# Side-chain choices for a minibinder against Mediator subunit 31

This largely helical site mixes aromatic rings with acidic and amide side chains, so a partner must cover greasy surface without stranding polar groups away from water. The target is Mediator of RNA polymerase II transcription subunit 31 from Tremellomycetes, and the partner is a 92-residue minibinder. Every structure and binding effect here is computed rather than measured.

Target sequence: MQPLPTVLPPPALPDGTVPTRPKERQANLERFQAELEFVQCLANPLYLHELHVQKYFDDPAFLEYLKYLEYWRRPAYVRFIVYPTCLVYLTLLGQPRFRERMGDLGFIHDLMRKADRHHETW

Starting binder: NSPLDFSLKIFEHFVRFQQNAFREILRNMDERMRELILEMLRSLYEKGRLSEEDYERLVELFNAGRFEEFIELFFKLGLVAAFSNRYAYVSA

Predicted structure:
Amino acid sequence: MQPLPTVLPPPALPDGTVPTRPKERQANLERFQAELEFVQCLANPLYLHELHVQKYFDDPAFLEYLKYLEYWRRPAYVRFIVYPTCLVYLTLLGQPRFRERMGDLGFIHDLMRKADRHHETW
Amino acid sequence: NSPLDFSLKIFEHFVRFQQNAFREILRNMDERMRELILEMLRSLYEKGRLSEEDYERLVELFNAGRFEEFIELFFKLGLVAAFSNRYAYVSA
Repeated sequence: MQPLPTVLPPPALPDGTVPTRPKERQANLERFQAELEFVQCLANPLYLHELHVQKYFDDPAFLEYLKYLEYWRRPAYVRFIVYPTCLVYLTLLGQPRFRERMGDLGFIHDLMRKADRHHETW
Repeated sequence: NSPLDFSLKIFEHFVRFQQNAFREILRNMDERMRELILEMLRSLYEKGRLSEEDYERLVELFNAGRFEEFIELFFKLGLVAAFSNRYAYVSA
């Protein structure tokens, strides 16, 4: 979870609505934080491999979920992204060939070498 | 299943995967890995992602070898992506 600045308003749902009831606002905040953590971990090739091993890419509901996560590209949401490689991989995960290659550990290790050069400041 | 329901389900699986990975790193930690973890905590603090209190508590738990409490607090503070993106490259 990435901390939000104290004075920012609660995050809206991707459809633009903002829950008004306290319990619904808390659930929306939990959704926002969970999705932010998850989408950024798509930058981790080992986790992409895990998703393949567990057959998530074979689940049409999961593929729709990946399409849903595209909202993190919008200006209101992209400002929270710390690991921008996650959005590159999110785009590539729309391609069946890329999803199939996530099972290939040689390819995974190649991605890890390339990502290591991009994460030097961490 | 709505996207929200799926988000929570996937996040639970993801957290379990990362906690297990972190637990194994701590179990097999040498001096180099110890220094890398402490540097990660310092970097998070210097970048404003940890309060001074949370930074000090994490360092205290880590140095005391209280690793289950350390992992629990680390993940409660929402630092999963930081761990995942840091240690994918160190442990490989």

Each variant is built on and compared with the current lead, initially the starting binder. Residues belong to the binder unless marked as the target's.

## 1. A81->G

Q: A81, in helix 5, rests against target Y83 and hydrogen-bonds through its backbone to target E37. Give a verdict on A81->G: tighter, looser, or same predicted binding?

A: Looser. No reliable complex emerges. Glycine probably costs both the methyl contact and some helix stability.

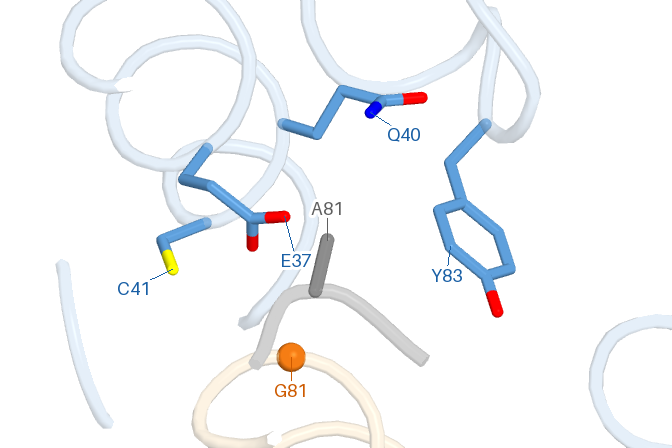
A81->G, with the old side chain gray, the new one orange, and target E37, Q40, C41 and Y83 blue. These views use one predicted model apiece and draw its polar contacts as dashes; only those that persist from model to model count as bonds in the text.

## 2. I10->M

Q: I10, in helix 1, nestles among target F38, Y56 and F62. Is I10->M likely to harm binding?

A: No, likely neutral. Methionine keeps those contacts and adds target Y65, but helix 5 loses backbone hydrogen bonds to target E37 and N44. Gains and losses may cancel.

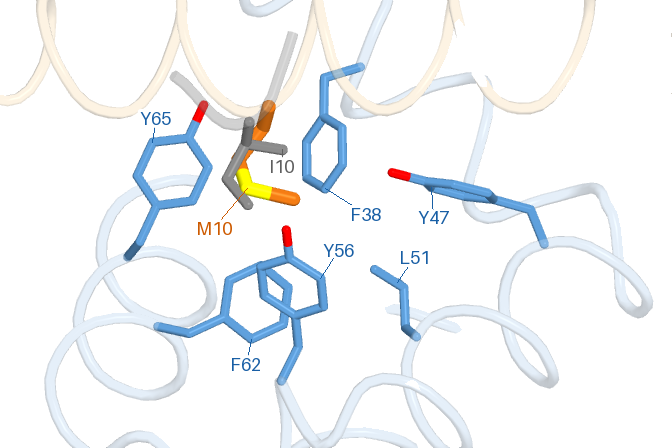
I10->M among target F38, Y56, F62 and Y65.

## 3. S84->H

Q: S84, in helix 5, hydrogen-bonds to target N44 through both backbone and hydroxyl. Does S84->H improve predicted recognition of the target?

A: No, predicted recognition worsens, and the binder's placement becomes uncertain. An imidazole may be too bulky to replace the small hydroxyl.

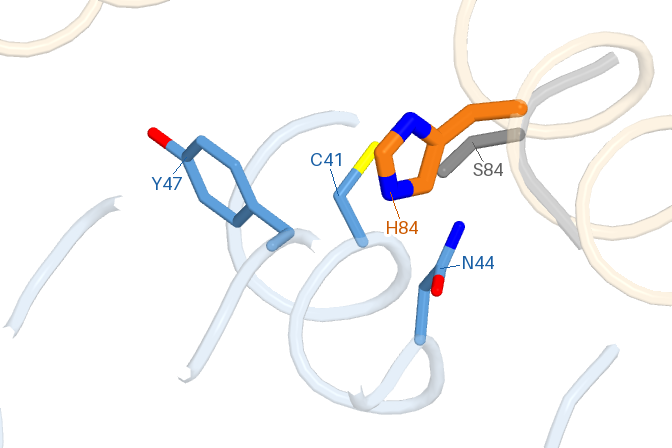
S84->H beside target C41, N44 and Y47.

## 4. L4->F/S84->K

Q: L4, in helix 1, lies against target R31, while S84 bonds to target N44. Is modelled binding tighter, looser, or the same with L4->F/S84->K?

A: Looser, with no dependable docking geometry. Crowding at position 84 would fit the histidine result, although phenylalanine could also contribute.

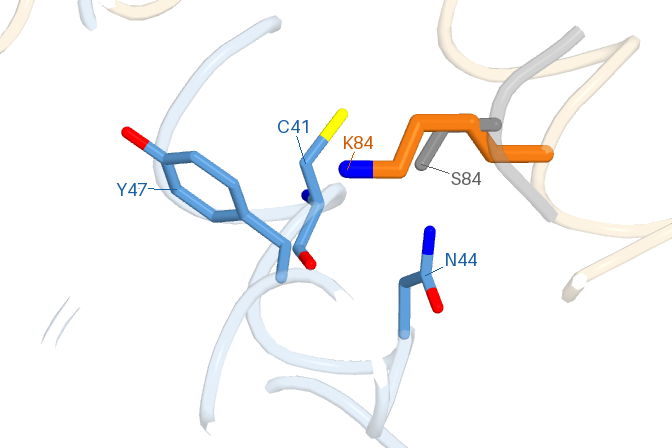
S84->K laid onto the earlier design's pose, near target C41, N44 and Y47.

## 5. Y89->I

Q: Y89, in helix 5, contacts target A115, D116 and H119. Is Y89->I likely to harm binding?

A: No, likely neutral. Isoleucine only grazes target M112, suggesting that the ring's contacts contribute little.

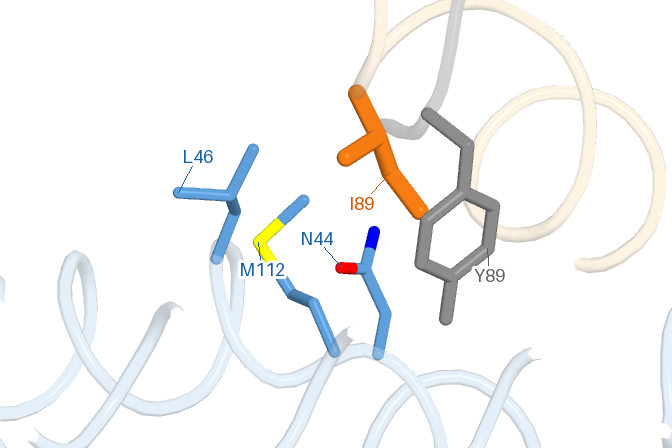
Y89->I near target N44, L46 and M112, with the old binder laid onto the new pose.

## 6. F14->W/V80->K

Q: F14, in helix 1, meets target C41 and Y47; the backbone of V80, in helix 5, bonds to target E37. Does F14->W/V80->K improve computed recognition?

A: No, computed recognition worsens, and the complex is poorly defined. An oversized indole or a partly buried charge could be responsible.

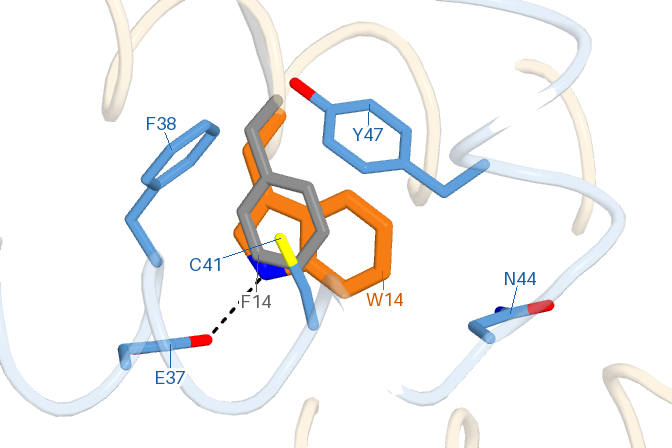
F14->W beside target E37, F38, C41 and Y47.

## 7. R86->F

Q: R86, in helix 5, just brushes target W122. Give a verdict on R86->F: tighter, looser, or same predicted binding?

A: Much tighter, and this becomes the current lead. Phenylalanine settles against target W122, while Y87 gains contact with target L46. A rigid, nonpolar ring probably covers this indole better than a flexible, charged chain does.

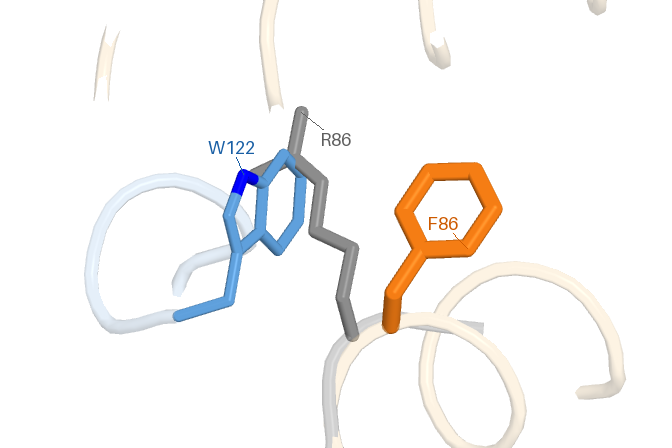
R86->F next to target W122.

## 8. L44->I/A88->L

Q: L44, in helix 2, skims target W122; A88, in helix 5, sits against target N44. Is L44->I/A88->L likely to harm binding?

A: Yes, likely harmful. Isoleucine's contact stays marginal, while L88 reaches target M112 and A115, and A92 loses target M112. Leucine may displace the binder's tail, or the branched isoleucine may strain helix 2.

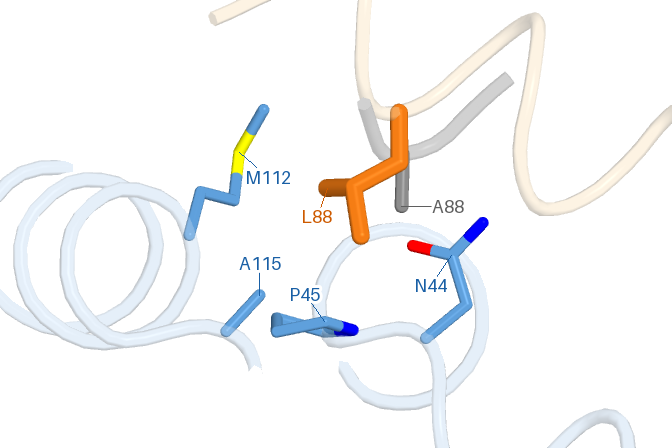
A88->L among target N44, P45, M112 and A115.

## 9. K47->R

Q: K47, in helix 2, hydrogen-bonds to the backbone of target E120. Does K47->R improve predicted recognition?

A: No; predicted recognition is essentially unaffected. Arginine loses the bond and only brushes target E120 and W122. Water may readily replace that interaction.

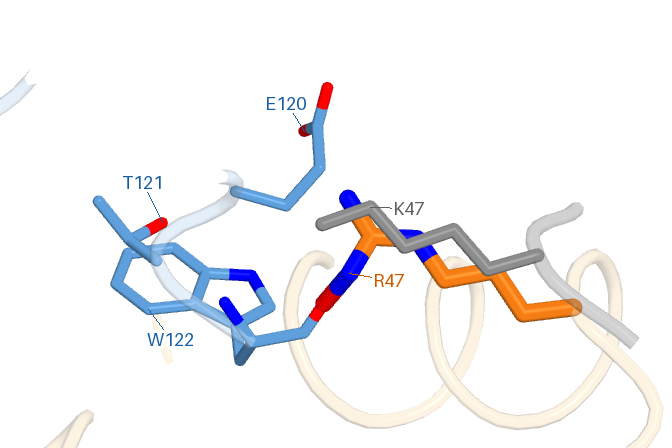
K47->R near target E120, T121 and W122.

## 10. G78->S

Q: G78, in the loop before helix 5, lightly contacts target E37. Is modelled binding tighter, looser, or the same with G78->S?

A: About the same. Serine grazes target Q2 and E37, and N85 gains a hydrogen bond to target T121. The loop apparently accommodates a small side chain without benefit.

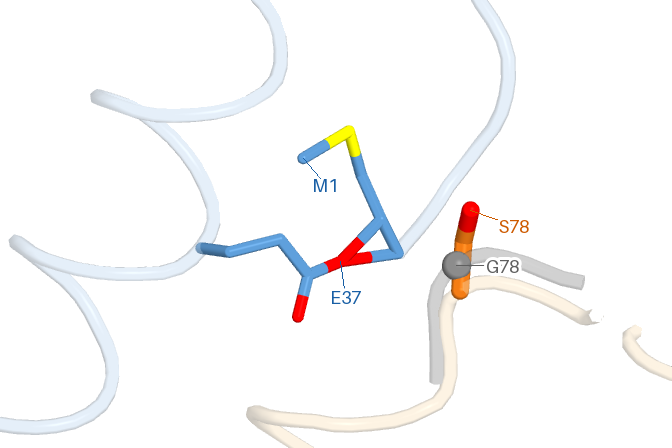
G78->S near target M1 and E37.

## 11. F6->H/I10->E

Q: In helix 1, F6 lies against target A61, F62 and Y65, and I10 against target F38, Y56 and F62. Is F6->H/I10->E likely to harm binding?

A: Yes, likely very harmful. The binder cannot be placed reliably. Burying polar groups, especially a carboxylate, in this aromatic patch probably strips away their water without compensation, though neither substitution is tested alone.

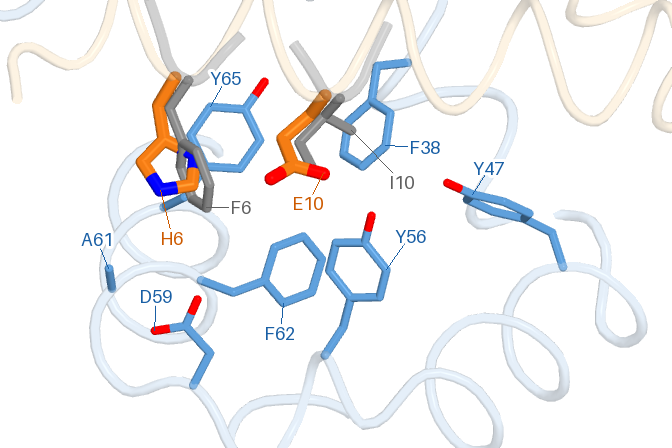
F6->H/I10->E among target F38, Y56, A61, F62 and Y65.

## 12. Q18->H

Q: Q18, in helix 1, scarcely reaches target C41 and Y47. Does Q18->H improve computed recognition?

A: Yes, computed recognition improves greatly, making this the current lead. Histidine presses against both residues, and H13 gains a hydrogen bond to target Y47. The flat ring plausibly fills this space better than a flexible amide.

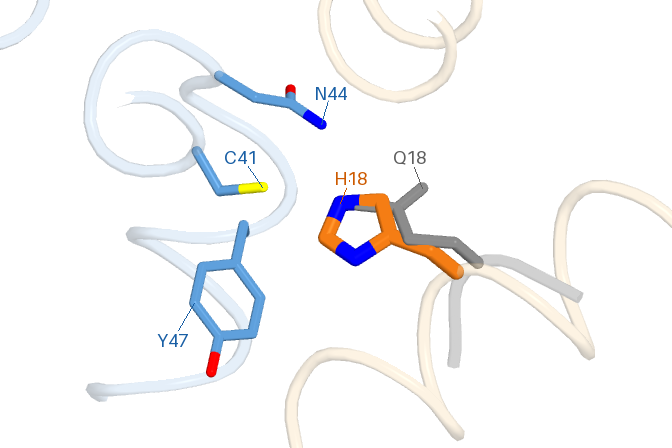
Q18->H beside target C41, N44 and Y47.

## 13. K47->E

Q: K47 now bonds to the backbone of target E120 and T121. Give a verdict on K47->E: tighter, looser, or same predicted binding?

A: About the same. Glutamate merely skims target T121 and W122, while R49 gains a bond to the latter's backbone. Together with the arginine result, this suggests that position 47 is permissive.

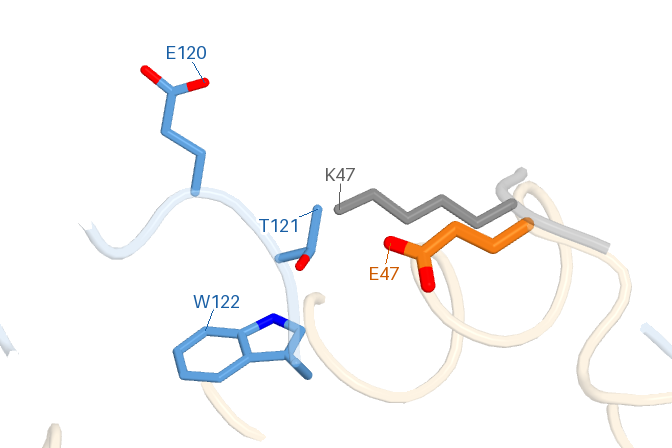
K47->E near target E120, T121 and W122.

## 14. F11->Y/F14->A

Q: In helix 1, F11 touches target A34, while F14 now contacts target E37, F38, C41 and Y47. Is F11->Y/F14->A likely to harm binding?

A: No, likely beneficial, and both substitutions enter the current lead. Tyrosine spans target A34 and E37; alanine keeps only target Y47. V80 gains packing against target C41, and A81 against target E37. Removing the ring may let helix 5 settle closer, but neither substitution can be credited alone.

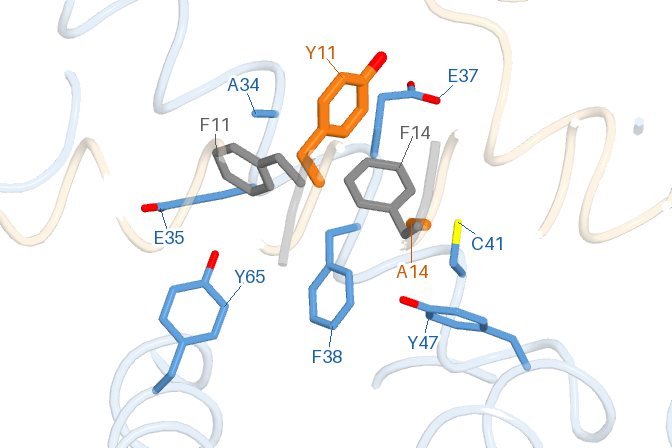
F11->Y/F14->A with target A34, E37, F38, C41 and Y47.

## 15. L79->I

Q: L79, in helix 5, makes glancing contact with target E37. Does L79->I improve predicted recognition?

A: No; predicted recognition is essentially unaffected. Isoleucine's contact is equally faint, so branching probably matters little here.

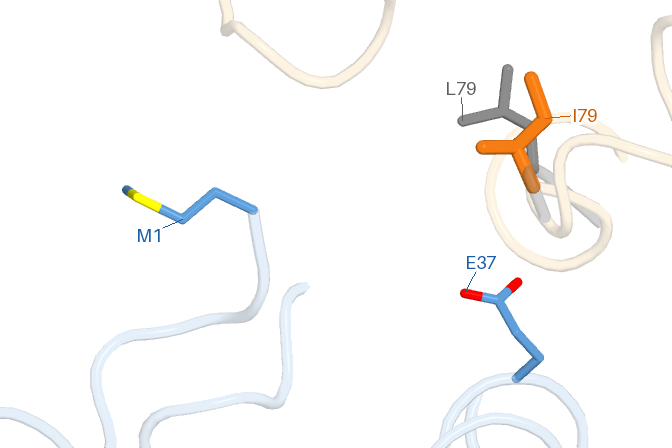
L79->I near target M1 and E37.

## 16. H13->D/A14->M

Q: In helix 1, H13 hydrogen-bonds to target Y47 and E50 and leans on target Y56; A14 touches target Y47. Is modelled binding tighter, looser, or the same with H13->D/A14->M?

A: About the same. Aspartate trades histidine's contacts for a hydrogen bond to target Y56, while methionine reaches target E37, F38, C41 and Y47. The added packing may offset the lost interactions.

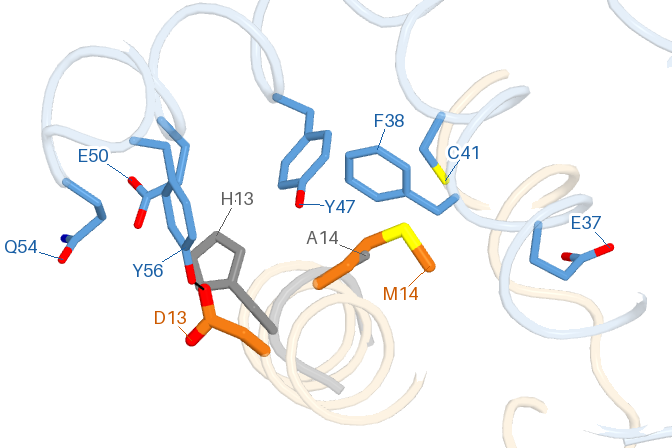
H13->D/A14->M among target E37, F38, C41, Y47, E50 and Y56.

## 17. Y89->R

Q: Y89 now rests against target H119 and W122. Is Y89->R likely to harm binding?

A: No, likely neutral. Arginine keeps both contacts and hydrogen-bonds to target H119 and the backbone of target T121. As with isoleucine, side-chain identity seems to matter little here.

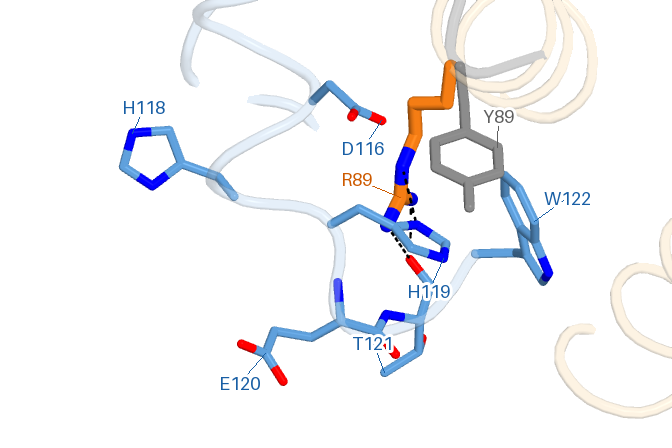
Y89->R beside target H119, T121 and W122.

## What the predictions favor

The best design overall is variant 14, carrying F11->Y/F14->A/Q18->H/R86->F. It forms a confidently modelled interface and is predicted to bind far better than the start.

Final binder: NSPLDFSLKIYEHAVRFHQNAFREILRNMDERMRELILEMLRSLYEKGRLSEEDYERLVELFNAGRFEEFIELFFKLGLVAAFSNFYAYVSA

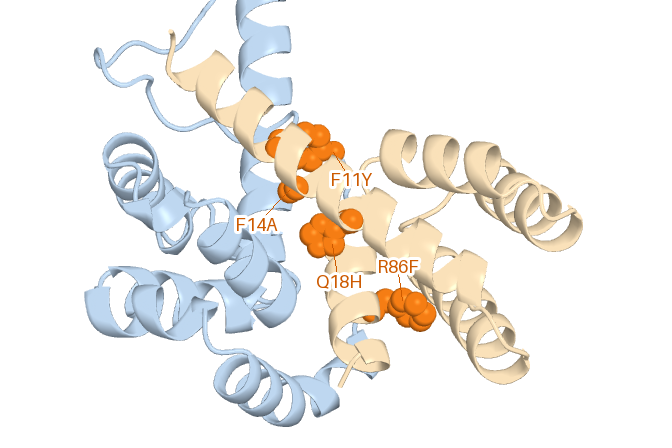
The final complex, with the target pale blue, the binder pale orange, and side chains that differ from the start as orange spheres.

The predictions favor an interface carried by helices 1 and 5. The clearest preferences are phenylalanine at 86, against target W122, and histidine at 18, against target C41 and Y47. Nonpolar residues at 6 and 10 suit the aromatic patch around target F62, and tyrosine at 11 is favored when paired with alanine at 14. Helix 5 appears to need alanine at 81, against target Y83, and a small hydrogen-bonding residue at 84, facing target N44. Positions 47, 78, 79 and 89 tolerate the alternatives tried.

The predictions argue against glycine at 81 and bulk at 84. On the less direct evidence of paired substitutions, they also disfavor F14->W/V80->K, L44->I/A88->L and, most strongly, polar or charged residues at 6 and 10 together.